Point mutations in a minibinder against an Acinetobacter META domain-containing protein

The target is a META domain-containing protein from Acinetobacter.

Target sequence: MKIKIIILALLCTACHEKLLSVEETQKLLSQYIWSYTPPNNDIPIELTFKDNQLGAYVSCNYMGGTYKVIEQKIMIPIFFGDAQACAPHIMRQEHFIKMFFLQPIPFKITSRSSNNPKLIFQKEKQEYIFVGTKLSHKNKS

Starting binder sequence: MSELKKEFVKLMKEAADEVFKENKELFKEIIEEDPPKAYDFLPKEVKYRVMDELFVGEPDAVLKLSPEQINQLMKEYYLEFFKKKYEELLKQ

Predicted complex (target, then binder):
Amino acid sequence: MKIKIIILALLCTACHEKLLSVEETQKLLSQYIWSYTPPNNDIPIELTFKDNQLGAYVSCNYMGGTYKVIEQKIMIPIFFGDAQACAPHIMRQEHFIKMFFLQPIPFKITSRSSNNPKLIFQKEKQEYIFVGTKLSHKNKS
Amino acid sequence: MSELKKEFVKLMKEAADEVFKENKELFKEIIEEDPPKAYDFLPKEVKYRVMDELFVGEPDAVLKLSPEQINQLMKEYYLEFFKKKYEELLKQ
């Protein structure tokens, strides 16, 4: 009896790794602000997903565009933003995020049951881990 | 000061010209699909690409002029040059 219960518990642990549908993925993405701070620790890159729009912000210009989820990749056919001049090191980081989404980019979302899930992009031979912080709804809606 | 500003305007025009050349087919498609929306969108899109290219290149005009000075030069010179390139594209 006790051994069967333990075996069932182990089998249930494996079930939460299912692939999400496009709709489920978009809904999950929309619930968080996704933040990544480069290893040289300049300024965090923040991503937001609302409806079919991706927003990106580094501290100066708001950037983004319409996104699509296709075959476990995020695709943004036209990525554009405001074009105000800011300090050169900020503008270089804005350039990085533009190039990051220039082509469809493989992604996965892990730790989905945690309060801080991870949006992980694969670009060439590197992983870029964005940590999700739940969007606030304290002021109600 | 005048020399740095003249250099910036020259580089901005060269970058805008390159953006139009590199994206000729794409921009024609956007214009053909919805001309009023294209005219609202493309000045912003080209400006974004021009500024991005200028800052990646790190020319003296970009490094030595302040962000405020650069924004003022773009306000003064960019749109007229954009319109010239846009009209040239329509005639092709």

All structures and effects reported here come from comparing computationally predicted interfaces, and none is measured.

(1) The first variant introduces F55L into the starting design, which serves as the template until a variant outranks it. F55, in helix 2 of the binder, rests against target residues A85, P88 and M91. As a result of F55L, much of the predicted affinity toward the target is lost. The variant has no reliably modelled binding mode, so its contacts cannot be assigned. Leucine is still hydrophobic, which suggests that this patch needs the size or flat face of the phenyl ring.

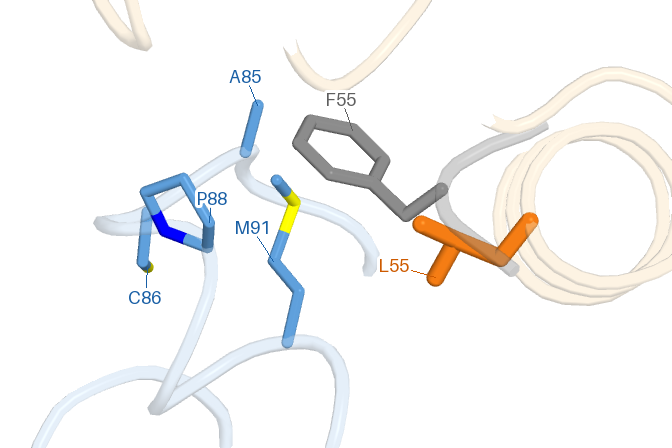
F55L beside target residues A85, C86, P88 and M91, with the old side chain in gray, the new one in orange and the target's residues in blue. The close-ups each come from a single predicted structure, whose polar contacts are dashed; the text goes by what most predictions agree on, which may be fewer bonds.

(2) F55Y adds a hydroxyl to the same ring, which lies on target A85, P88 and M91. Relative to the template, the mutation is predicted to be highly detrimental to binding. The binder's position on the target becomes uncertain. A plausible reason is that the hydroxyl crowds a nonpolar surface, where it would have to shed water without gaining a good hydrogen-bond partner.

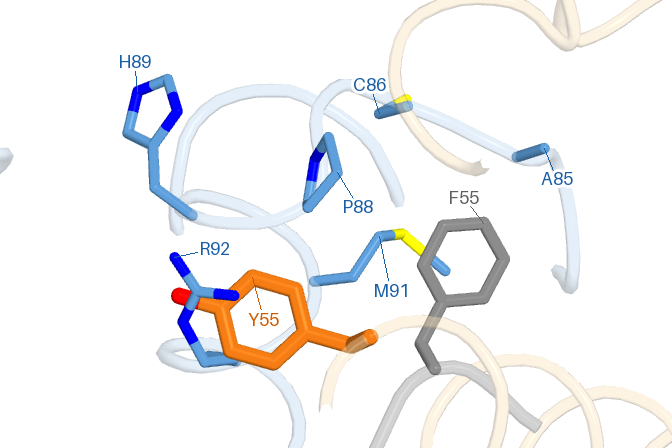
F55Y, superimposed on the template's pose, near target A85, P88, M91 and R92.

(3) This variant combines F55Y with P67F. In the template, F55 meets target A85, P88 and M91, while P67, in binder helix 4, touches target A85 and C86. The doubly mutated binder is expected to grip the target far less tightly. No dependable complex emerges. Because F55Y alone already causes a large loss, the result says little about phenylalanine at position 67.

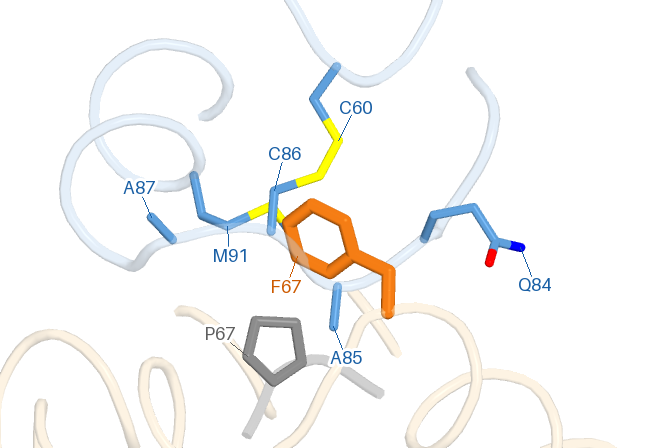
P67F, with the variant superimposed on the template's pose, near target Q84, A85, C86 and A87.

(4) D52L replaces a helix 2 aspartate that lies against target H95, hydrogen-bonds to it and forms a salt bridge with target K98. The modelled interaction loses a great deal of strength against the template. The new contacts are unknown because the binder cannot be placed reliably. Leucine can make neither polar interaction, which probably accounts for the loss.

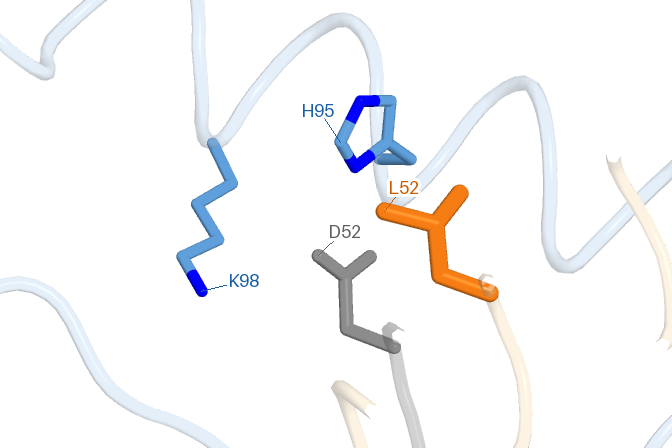
D52L, overlaid on the template's pose, with target H95 and K98.

(5) D52E lengthens the acidic side chain that engages target H95 and K98 by one methylene group. Carrying D52E, the binder is predicted to bind far worse than the template. Again there is no trustworthy bound structure. Negative charge alone appears insufficient, and the shorter aspartate may hold its carboxylate at a distance that suits both partners at once.

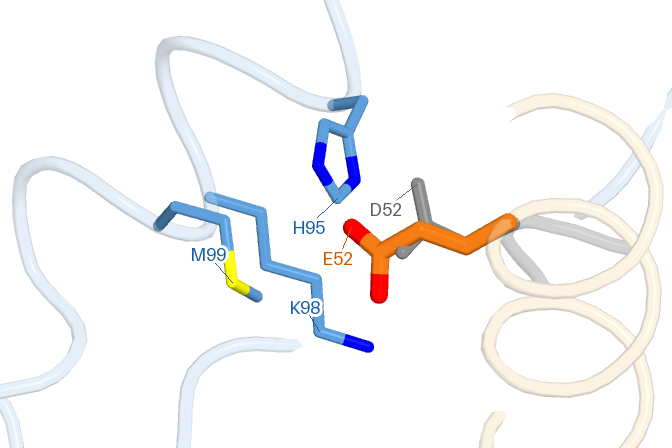
D52E with target H95, K98 and M99.

(6) M51E places an acid in helix 2 where methionine covers target A83 and A85. With this mutation, computed affinity falls sharply. The complex is too uncertain to yield contacts. The two alanines offer methyl groups and no compensating charge, so burying a carboxylate against them is likely to be costly.

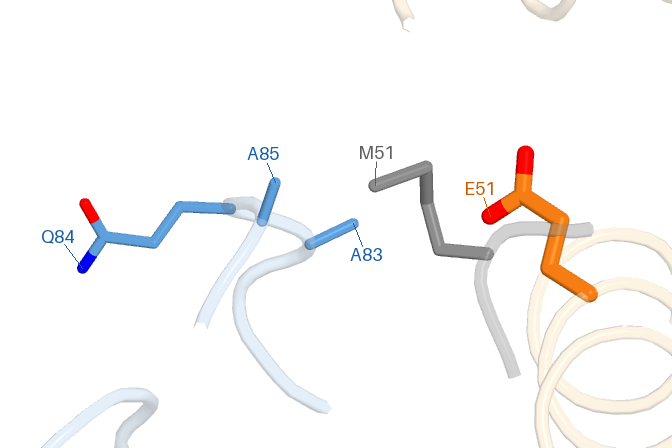
M51E with target A83, Q84 and A85.

(7) Y48N substitutes a small amide for the helix 2 tyrosine that nestles among target M63, F80, G81 and K98. The mutation is predicted to be strongly detrimental relative to the template. The variant finds no well-defined position on the target. Asparagine is presumably too short and polar to replace a ring that spans hydrophobic side chains and the exposed backbone of a glycine.

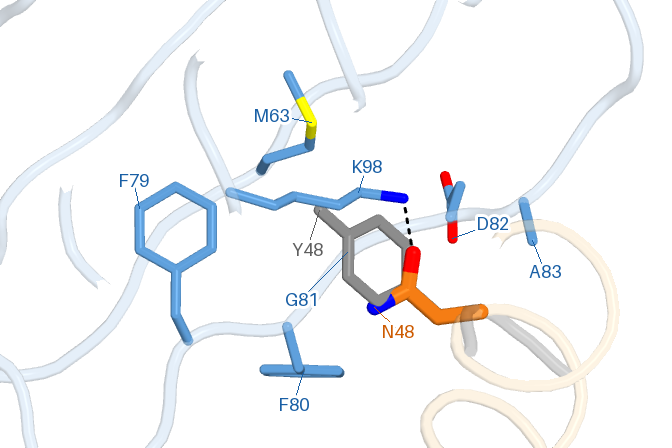
Y48N near target M63, F80, G81 and K98.

(8) Y48H and D52N together alter the ring that meets target M63, F80, G81 and K98 and the acid that pairs with target H95 and K98. This form of the binder is expected to hold the target much less tightly. Its binding mode is unresolved. Histidine offers a smaller, more polar ring and asparagine lacks the charge for a salt bridge, but their separate contributions cannot be determined.

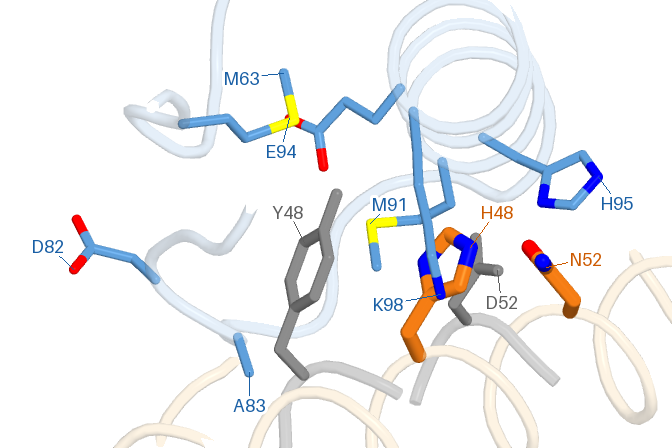
Y48H and D52N, superimposed on the template's pose, near target M63, D82, H95 and K98.

(9) R49L replaces a helix 2 arginine whose positive charge lies near that of target K98. The predicted interaction gains strength over the template. L49 only grazes K98, so relief of charge repulsion is a likelier cause than new packing. Elsewhere, binder E45 comes against target F80, while binder F41, F55 and N71 lose their respective contacts with target I78, A85 and Q84. The R49L variant becomes the template.

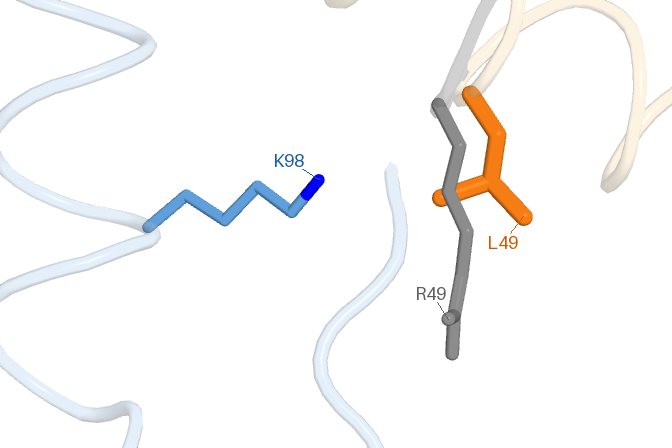
R49L with target K98.

(10) E58G removes the side chain of a binder loop glutamate that forms a salt bridge with target R92. Carrying E58G, the binder is computed to bind much worse than the template. G58 makes no lasting contact with the target, although binder N71 regains its contact with target Q84. The missing salt bridge is the simplest explanation, and glycine may also loosen the loop.

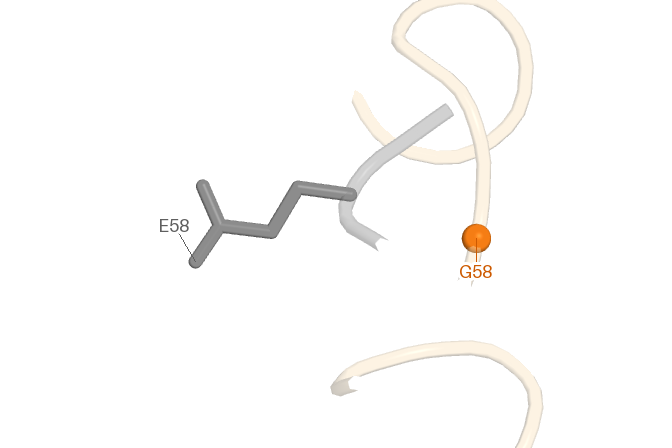
E58G, with the template binder overlaid on the variant's pose and no target residue near enough to draw.

(11) N71L changes a helix 4 asparagine that touches target A85 and hydrogen-bonds to its backbone. As a result, predicted affinity drops steeply. No reliable arrangement of the two proteins is obtained. Leucine is of broadly similar size but has no polar side-chain group, which points to the backbone hydrogen bond as the important feature.

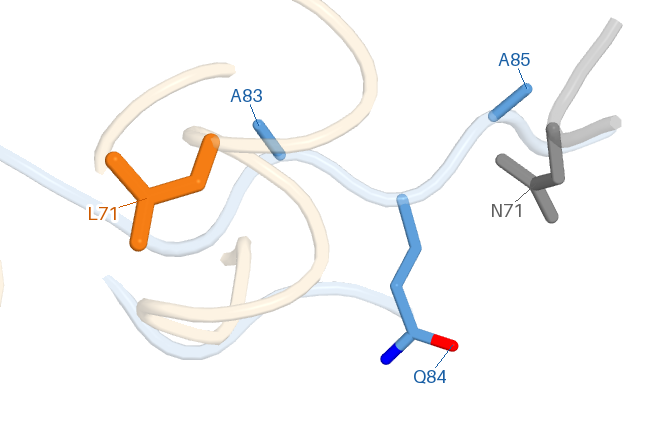
N71L, overlaid on the template's pose, with target A83, Q84 and A85.

(12) This variant pairs Y48G with L63V. In the current template, Y48 contacts target F80, G81 and K98, and L63, in binder helix 3, leans on target P88. The pair is predicted to be very detrimental to binding. G48 merely brushes target A83 and K98, and V63 scarcely reaches P88. Binder M51 also loses target A83, while binder E58 adds packing against target R92. Both mutations remove nonpolar surface, and although the Y48N result makes loss of the ring a likely contributor, neither is isolated here.

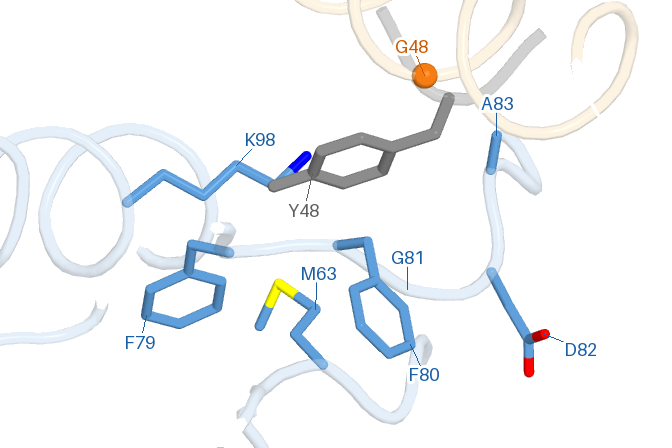
Y48G near target F80, G81, A83 and K98.

(13) Y48F removes the hydroxyl from the ring that contacts target F80, G81 and K98. The Y48F form of the binder is expected to grip the target more tightly. F48 keeps those contacts and also reaches target M63 and F79. In addition, binder F55 recovers target A85, and binder E58 settles against target R92. The ring seems to seat more fully in this template, which need not mean that a hydroxyl is unfavorable in itself. Y48F joins R49L in the template.

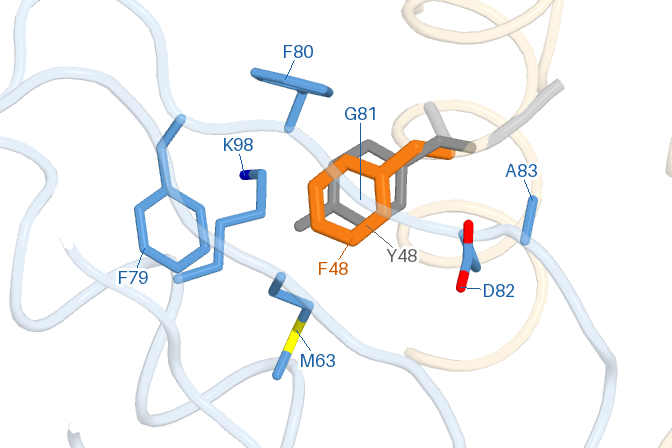
Y48F among target M63, F79, F80, G81 and K98.

(14) N71R puts a long, positively charged side chain in place of the amide that touches target A85 and bonds to its backbone. The modelled interaction loses much of the template's strength. The variant's placement is too doubtful for contacts to be read. Arginine can donate hydrogen bonds, so this result and that of N71L together suggest a need for a polar group with the short reach of asparagine.

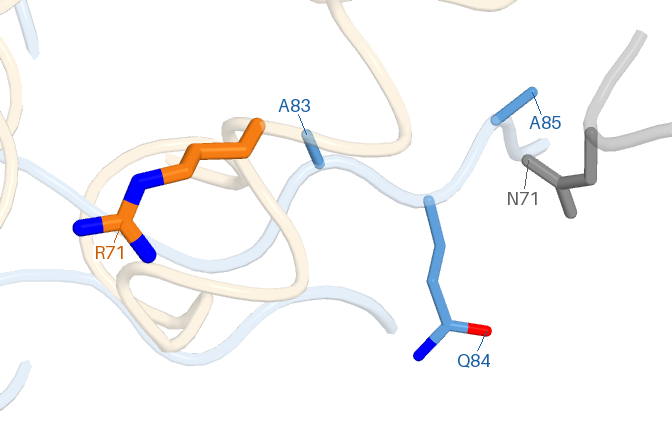
N71R, superimposed on the template's pose, with target A83, Q84 and A85.

(15) E45L replaces a helix 2 glutamate that lies against target F80. Carrying E45L, the binder is predicted to bind better than the template. L45 contacts both I78 and F80 of the target, and binder F41, one helical turn away, now does the same. A salt bridge between binder K44 and target D82 is lost, but the enlarged hydrophobic cluster apparently outweighs it. The template now carries E45L, Y48F and R49L.

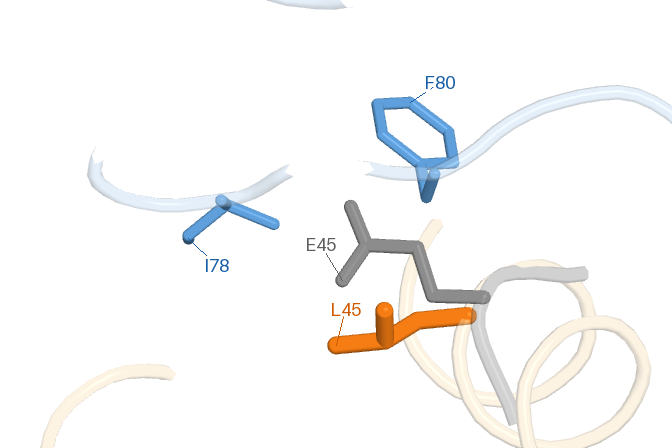
E45L with target I78 and F80.

(16) E18N exchanges an acid for a neutral amide in binder helix 1, at a position with no persistent target contact. As a result, predicted affinity is neither appreciably gained nor lost. N18 likewise makes no stable contact, consistent with a site outside the interface. The template is unchanged.

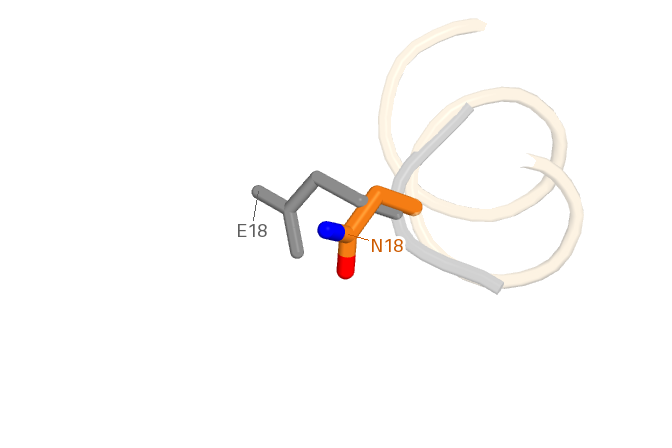
E18N, with no target residue near enough to draw.

(17) This variant combines E18N with F48Y, which restores the starting tyrosine. E18 lies away from the target, whereas F48 contacts target M63, F79, F80, G81 and K98. Relative to the template, the pair is predicted to be beneficial for binding. N18 remains outside the interface, Y48 keeps the partners of F48, and binder F55 gains contact with target P88. The neutrality of E18N alone points toward the tyrosine, but F48Y is not tested by itself in this template. The contacts do not clearly explain the contrast with variant 13, although the preferred ring may depend on neighbors such as L45. Both mutations are retained.

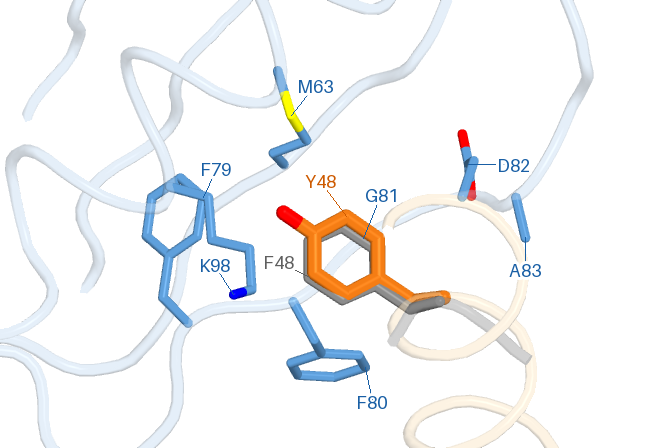
F48Y among target M63, F79, F80, G81 and K98.

Variant 17 ranks highest overall and differs from the starting design by E18N, E45L and R49L. It is predicted to bind far better than the start, and its interface is modelled with confidence.

Final binder sequence: MSELKKEFVKLMKEAADNVFKENKELFKEIIEEDPPKAYDFLPKLVKYLVMDELFVGEPDAVLKLSPEQINQLMKEYYLEFFKKKYEELLKQ

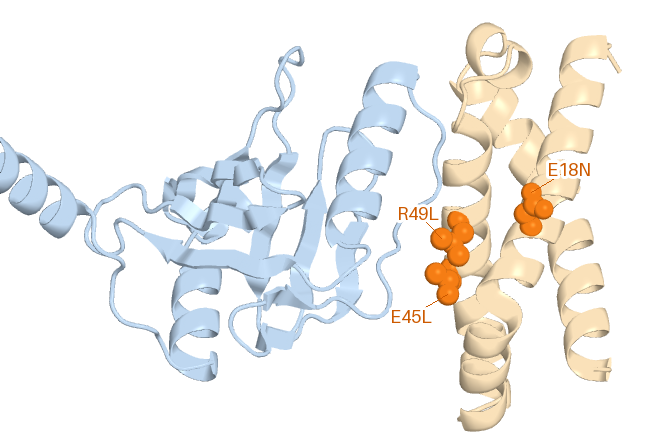
The whole final complex, with the target in pale blue, the binder in pale orange and the side chains that differ from the start as orange spheres.

The predictions favor a binder whose helix 2 lays a largely hydrophobic face along the target loop from I78 to A87. Binder F41 and L45 cover target I78 and F80, and M51 covers target A83 and A85. Position 48 needs a large aromatic ring against target M63, F79, F80, G81 and K98, with the choice between tyrosine and phenylalanine apparently depending on context. Position 55 is stricter, favoring phenylalanine over both leucine and tyrosine against target A85, P88 and M91. Binder L63, P67 and I70 extend the nonpolar surface, although none is tested alone.

Around this core, the predictions favor closely matched polar groups: aspartate at 52 for target H95 and K98, glutamate at 58 for target R92, and asparagine at 71 for the backbone of target A85. They disfavor a positive charge at 49 beside target K98, acids at 45 or 51 against nonpolar patches, and small residues at 48. They also disfavor removing the polar groups at 52, 58 or 71, or using longer side chains at 52 or 71, even when charge or hydrogen-bonding ability is preserved.